Shaping a minibinder against a C1q domain-containing protein

The starting design is a helical minibinder of 74 residues: SNENLLKKEYTDEEVADMERDLRKDEKNLAAAKAGTYRDMMGELATHTDEDIATLQEKYDEKKEELEEIKRARQ

Its target is a C1q domain-containing protein from Actinacidiphila alni, or possibly one domain of it: MPRIVPVMAQKAPGDLITGALWNANVKALGDFLTGTPAFWGYQSSAQAVANATFASITFDTEIIDTEGGHSTATNTSRYVCQVAGTYSVQASVCWATNTSGFRASRITKNGTTVPTSEQIIAPVSGFATTAFTATDVALAVGDYIELGGYQSSGGSLSTTSNGGFDYTSYLRARWESN

Predicted complex (target, then binder):
Amino acid sequence: MPRIVPVMAQKAPGDLITGALWNANVKALGDFLTGTPAFWGYQSSAQAVANATFASITFDTEIIDTEGGHSTATNTSRYVCQVAGTYSVQASVCWATNTSGFRASRITKNGTTVPTSEQIIAPVSGFATTAFTATDVALAVGDYIELGGYQSSGGSLSTTSNGGFDYTSYLRARWESN
Amino acid sequence: SNENLLKKEYTDEEVADMERDLRKDEKNLAAAKAGTYRDMMGELATHTDEDIATLQEKYDEKKEELEEIKRARQ
């Protein structure tokens, strides 16, 4: 069974606090809040991205996936919400060295750009270029988020990774609230 | 994780979503091949042979993945 955000019972003055009531209200809340739903995935292999065309960034490696909302086998760009709520999301596309055009990142919910999440930057000369983005987003169970990457170098440009070293593409999400 | 999602039973709605996503990629690929793809600024995009191969490969992978899911549901 997927986890459910605990809802505490309203009690009246004089009500007894039984072990069952304690477990259902205090223990359940404490267990949830000390281990809230979280995802953190990254890329260890390069992904080619076509010129001037948004691509969903795929994640082949999971550091955290408490609810099993991501797969490294199918739909590997998606984190699928298993516990409804507002999520704090951070992500970055790490682009191979190239000085032409611009780079962008965004967060999409069910294929549609989350408002305010699109970031556009000029490429770094001589190094990889990272395009960071962050947003909060309300997710119902079954909604999915993805990191979108865009580049306009004039040809195909890959993301880059050194096997999970300091500079790689990633997506993180953590349940914040109802 | 991988094991949990590989055992997942996909709903009709999830399959329909994947079919819509695949058709969107198919349309974009066709436009890229025809030289009629409009970028985010509304200008005709330039796609090299390598770009077309990248788009084709991603489409083929999604299609195969969806067919495997549909086969497993039968």

The binder sits mostly against target loops. Its first helix lies along target His70 to Ala73, and its second offers Asp17 and Asp21 as salt-bridge partners to target Arg78. In the following binder loop, Met40 nestles among target Phe54, Phe102 and Tyr150, while His47 hydrogen bonds to target Asn51 and Thr53. The third helix covers target Ala48 to Asn51, with binder Asp51 bonding to the backbone of target Asn51 and Ser156.

All structures and effects here are computed predictions, and none has been checked by experiment. Every mutation is in the binder, and each step builds on the best design so far.

1. Leu5 to Ile and Thr54 to Val together are predicted to improve binding, and both are carried forward. Leu5 rests against target His70 and Ser71, whereas Ile5 finds no consistent partner. Thr54 meets only target Ala48, but Val54 also reaches Val49 and Ala50. Trading a hydroxyl for a methyl plausibly suits this nonpolar stretch, although the paired change cannot assign the credit.

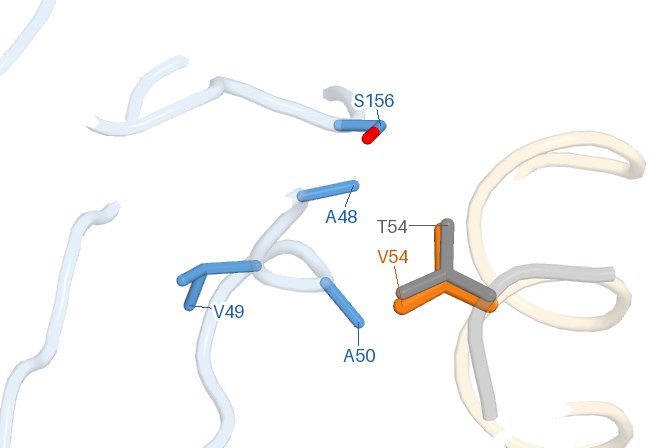
Thr54 to Val, with the old side chain in gray, the new one in orange, and target Ala48, Val49, Ala50 and Ser156 in blue. Each close-up shows one of several predicted models, with close polar atoms joined by dashes; the discussion ignores those that don't recur across predictions.

2. With Asp17 to Glu, Tyr37 to Phe and Val54 to Glu, the predicted effect is strongly negative, and the variant is dropped. Glu17 lacks aspartate's bonds to target Arg78 and Tyr144, Phe37 leans on target Ala52, and Glu54 retains only target Ala50. The binder shifts, and its His47 and Asp51 lose hydrogen bonds. A charge against the nonpolar stretch is a plausible cause, but any of these mutations could contribute.

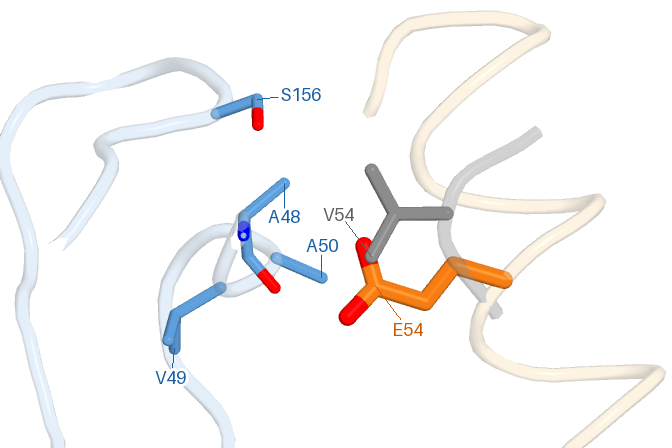
Val54 to Glu, beside target Ala48, Val49, Ala50 and Ser156.

3. Asp39 to Phe with Lys58 to Met is predicted to impair binding severely, so neither stays. Asp39 only grazes target Ala52 and Tyr150, as Lys58 does target Phe54 and Ala55. The variant cannot be placed reliably on the target, and those faint original contacts do not explain so large a loss.

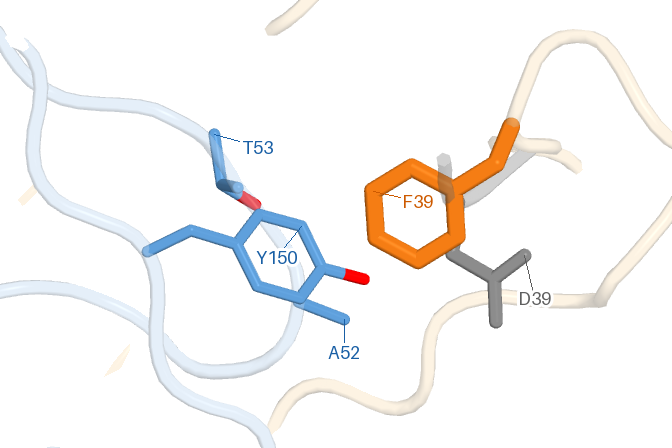
Asp39 to Phe, overlaid on the earlier pose, near target Ala52, Thr53 and Tyr150.

4. His47 to Ser underperforms in silico, and histidine remains. The imidazole ring hydrogen bonds to target Thr53 and the backbone of target Asn51, while serine has no lasting contact. It is probably too short to span the gap, and a new bond from binder Tyr37 to the backbone of target Ala52 does not compensate.

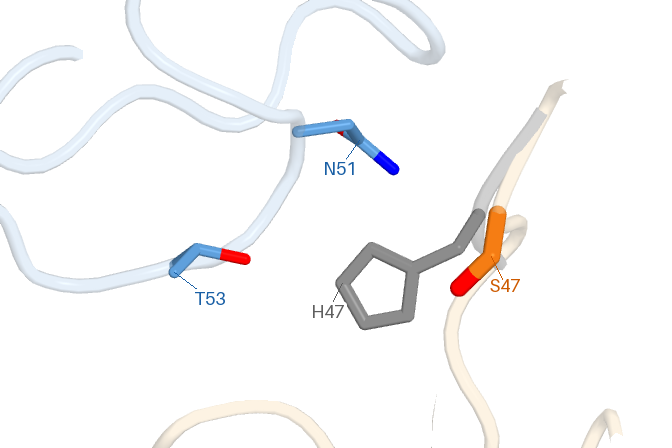
His47 to Ser, with target Asn51 and Thr53.

5. Ser1 to Ala and Asp39 to Tyr are predicted to weaken binding greatly and are discarded. In the best design so far, the Ser1 backbone bonds to target Glu62 and Asp65, and binder Asp39 skims target Ala52 and Tyr150. The variant has no trustworthy placement. Together with step 3, this suggests that the binder loop needs its aspartate or tolerates an aromatic ring poorly, though neither step isolates position 39.

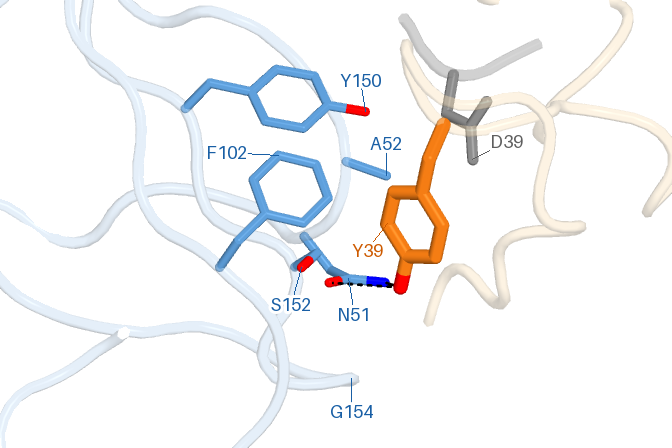
Asp39 to Tyr, among target residues including Asn51, Ala52, Phe102 and Tyr150.

6. Combining Asp21 to Pro, Met41 to Gln and Leu55 to Thr has a large negative predicted effect, and none is kept. Beforehand, Asp21 pairs with target Arg78, Leu55 covers target Ala50, and Met41 has no regular partner. The new arrangement is too uncertain to read. Proline removes the charge and may distort the second helix, making it a suspect, but shortening Leu55 could matter too.

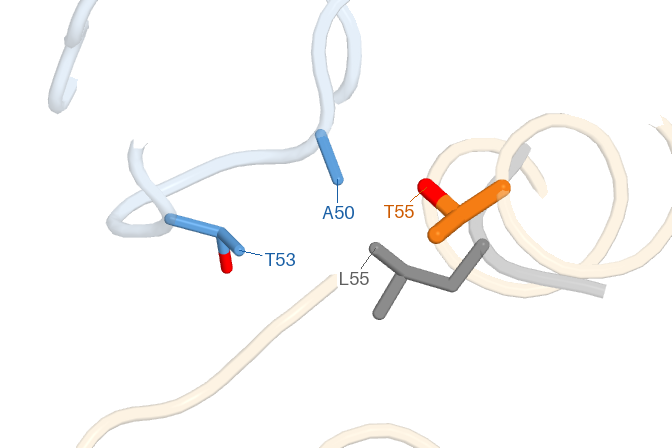
Leu55 to Thr, overlaid on the earlier pose, beside target Ala50 and Thr53.

7. Ser1 to Asp is neutral in silico and is not adopted. The backbone bonds to target Glu62 and Asp65 disappear, and Asp1 forms nothing stable in their place. Chain ends are often mobile, which may be why these bonds count for little.

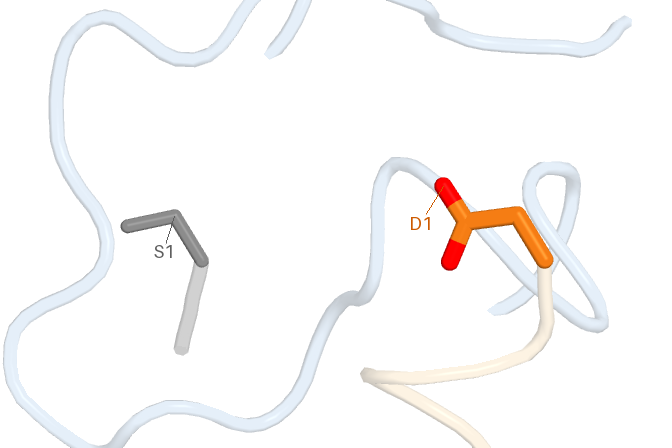
Ser1 to Asp, with the old binder overlaid on the new pose and no target residue near enough to draw.

8. Tyr37 to His outperforms the best design so far in silico and is carried forward. Tyrosine merely brushes target Ala52 and Thr53, whereas histidine hydrogen bonds to the Ala52 backbone. The smaller ring seems to put a polar atom where this loop can use it. Elsewhere, binder Asn28 settles against target Thr53, and binder Asp21 comes close to the like charge of target Glu146.

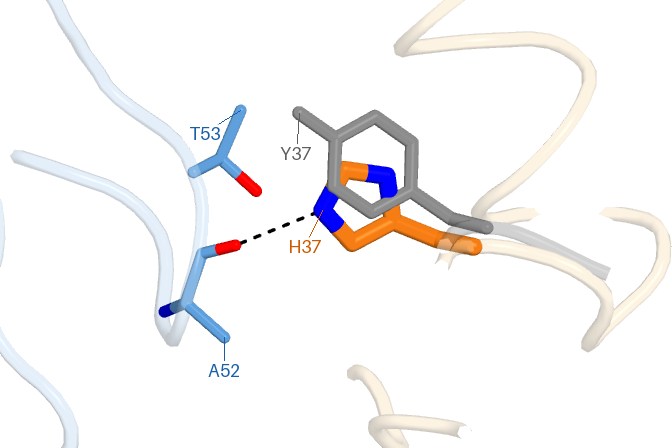
Tyr37 to His, with target Ala52 and Thr53.

9. Asp17 to Ser, Met41 to Phe and Lys58 to Gln are jointly predicted to strengthen binding, and all are retained. Ser17 exchanges the salt bridge to target Arg78 for a hydrogen bond and stays against target Tyr144 without bonding to it. Unlike methionine, Phe41 engages target Phe102, while position 58 remains peripheral. Binder His37 also gains a bond to target Thr53, and binder Val54 renews its contact with target Ala50. Aromatic packing is an attractive explanation, but it is not tested alone.

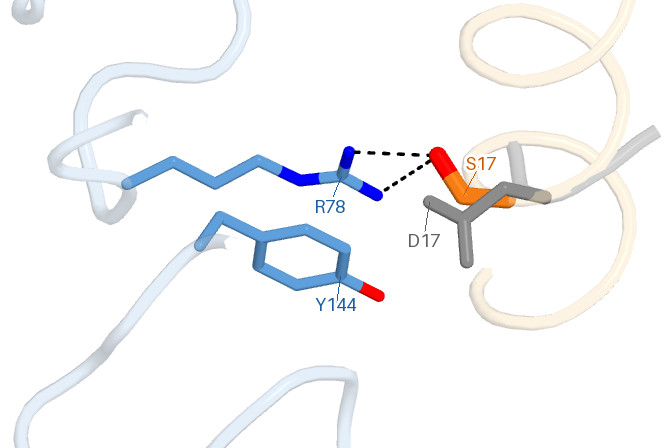
Asp17 to Ser, with target Arg78 and Tyr144.

10. For Asp21 to Asn with Val54 to Gln, the predicted effect is negative, and both are set aside. Asn21 bonds to target Thr112, and the salt bridge with target Arg78 is gone. Gln54 adds bonds to the backbone of target Ala48 and Ala50, yet the binder moves, and its Ser17 and Met18 lose their contacts. The new hydrogen bonds apparently do not repay the disturbance along the second helix.

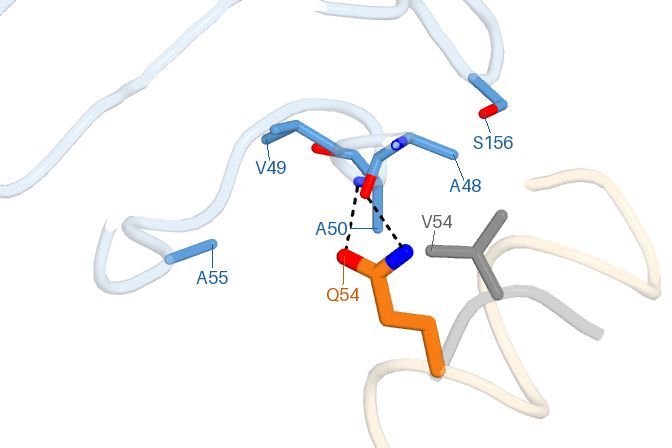
Val54 to Gln, near target Ala48, Val49, Ala50, Ala55 and Ser156.

11. Lys24 to Leu, Glu65 to Gln and Glu68 to Ile leave predicted binding about the same and are not kept. Leu24 gives up lysine's bond to the backbone of target Gly111, Gln65 loosens the hold on target Thr74 and Asn75, and position 68 stays out of contact. Binder Val54 also slips off target Ala50. These contacts appear dispensable, unless opposing effects cancel.

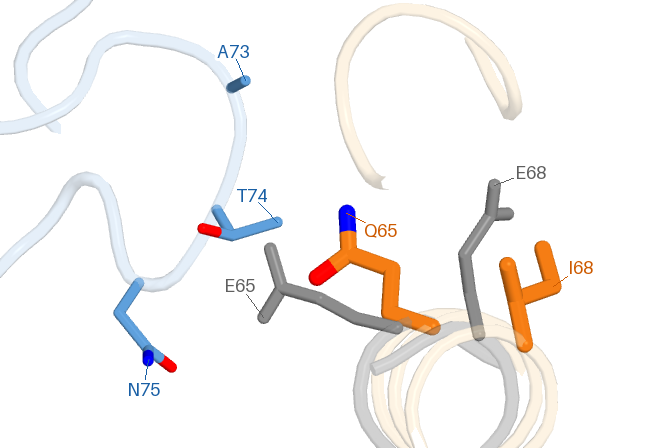
Glu65 to Gln and Glu68 to Ile, with target Ala73, Thr74 and Asn75.

12. Ser17 to Glu is predicted to impair binding, so serine stays. Locally the exchange looks appealing, since glutamate makes a salt bridge with target Arg78 and a hydrogen bond to target Tyr144. However, binder Met18 leaves target Asn75, and binder Lys24 loses its bond to target Gly111. The longer side chain may nudge the helix away, which shows why a mutation's neighbors deserve inspection too.

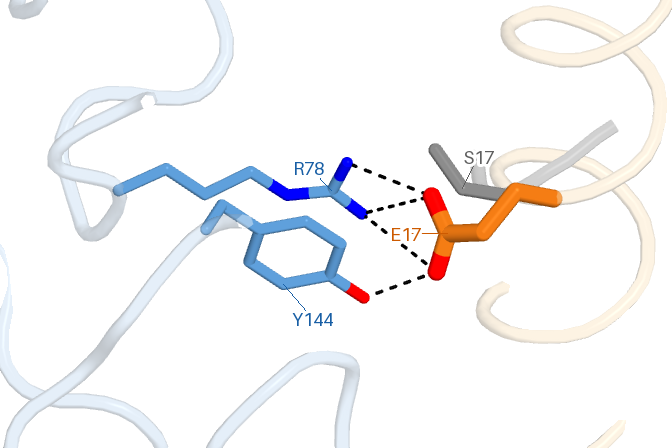
Ser17 to Glu, beside target Arg78 and Tyr144.

13. Leu6 to Ala with Met18 to Val makes no appreciable difference in silico, and neither is adopted. By now Leu6 has no persistent target contact, and alanine adds none. Met18 lies against target Asn75, while the shorter valine only skims Asn75 and Arg78, suggesting that this packing contributes little.

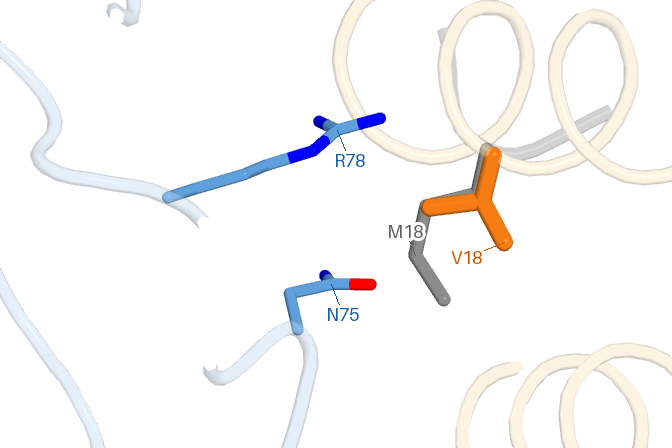
Met18 to Val, with target Asn75 and Arg78.

14. The predicted effect of Glu9 to Asp, Glu43 to Asn and Glu65 to Gln is neutral, so the best design so far stands. Positions 9 and 43 do not engage the target in either form. Gln65 stays against target Thr74 but bonds to the backbone of target Ala73 in place of Asn75, seemingly an even trade.

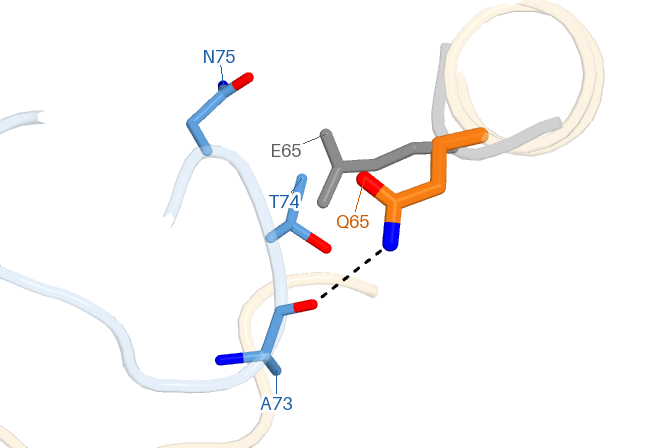
Glu65 to Gln, near target Ala73, Thr74 and Asn75.

15. Glu65 to Gln alone leaves predicted binding essentially unchanged, and glutamate is retained. Contact with target Thr74 again persists while the hydrogen bond moves from target Asn75 to Ala73. With the mutation isolated, the negative charge appears unnecessary here.

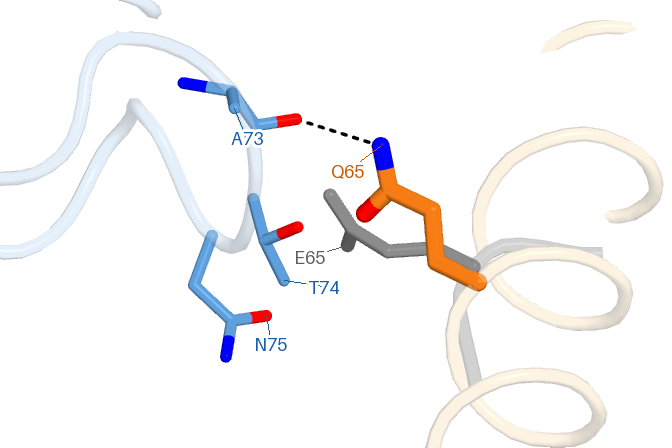
Glu65 to Gln, with target Ala73, Thr74 and Asn75 alongside.

16. Asp51 to Tyr underperforms by a wide margin in silico and is rejected. Aspartate fits among target Ala50, Asn51 and Gly155 and bonds to the backbone of target Asn51 and Ser156, bridging neighboring loops. With tyrosine, no dependable binding arrangement emerges. A bulky ring probably can neither fit this space nor reproduce the carboxylate's bonds.

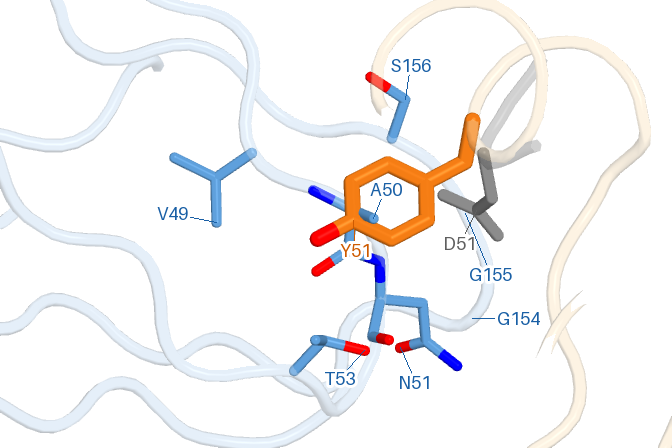
Asp51 to Tyr, overlaid on the earlier pose, among target residues including Ala50, Asn51, Gly155 and Ser156.

17. Ile5 to Leu, Ser17 to Asp and Met40 to Leu are predicted to weaken binding and are dropped. Ile5 by now rests on target Thr74, which leucine does not. Asp17 stays against target Tyr144 but misses serine's bond to target Arg78. Leu40 keeps the aromatic contacts but loses target Glu118, and binder Val54 loses target Ala50. Any of these losses could contribute.

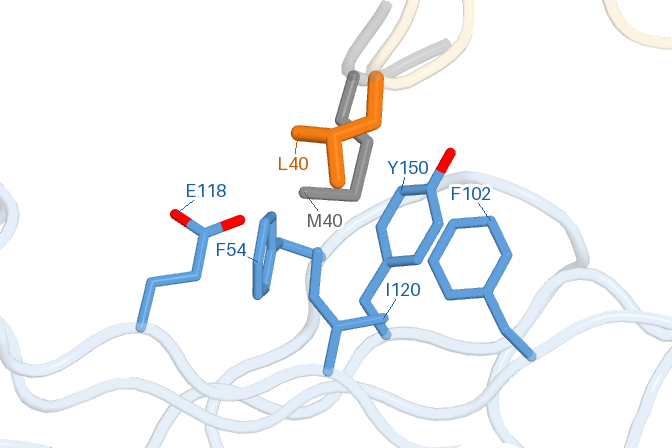
Met40 to Leu, with target Phe54, Phe102, Glu118, Ile120 and Tyr150.

18. Asn4 to Asp has no clear predicted effect and is not carried forward. Neither side chain holds a contact with the target, so the added charge on the first helix probably has little to act on.

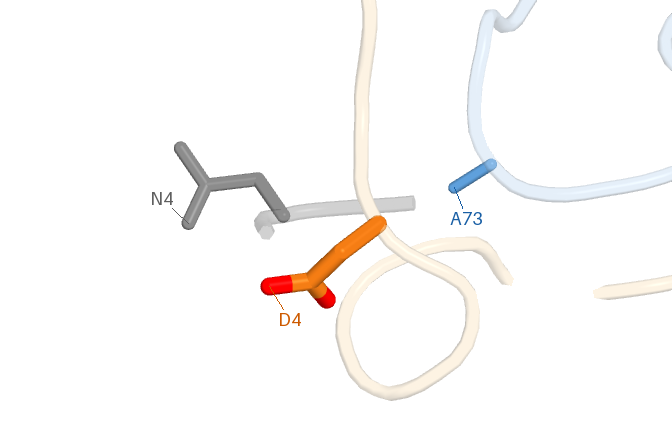
Asn4 to Asp, with target Ala73.

The best design overall comes from step 9 and carries Leu5 to Ile, Asp17 to Ser, Tyr37 to His, Met41 to Phe, Thr54 to Val and Lys58 to Gln. It far outperforms the starting design in silico, and its interface is predicted with confidence.

Its sequence is: SNENILKKEYTDEEVASMERDLRKDEKNLAAAKAGTHRDMFGELATHTDEDIAVLQEQYDEKKEELEEIKRARQ

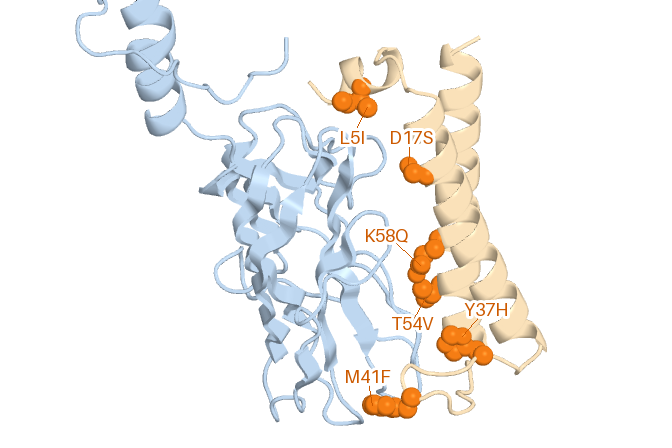
The final complex, with the target in pale blue, the binder in pale orange, and side chains that differ from the start as orange spheres.

The predictions favor a binder that grips the target loop from Ala48 to Phe54 with well-placed polar groups: a compact Asp51, a His47 long enough to reach, and histidine over tyrosine at binder position 37. Each preference is supported by a single mutation. With less certainty, because the changes come in groups, they favor nonpolar binder Val54 and Leu55 over target Ala48 to Ala50, and binder Met40 and Phe41 against the aromatic patch around target Phe102. Facing target Arg78, the favored binder combination is a small Ser17 with a charged Asp21. Binder positions 1, 4 and 65 tolerate the polar substitutions tried alone.

The predictions argue against a bulky ring at binder position 51, a short side chain at 47, and glutamate at 17, even when it makes a salt bridge. Grouped mutations also caution against aromatics at binder position 39, proline in the second helix, and long polar side chains at 54. Overall, they favor new contacts that leave the rest of the interface seated.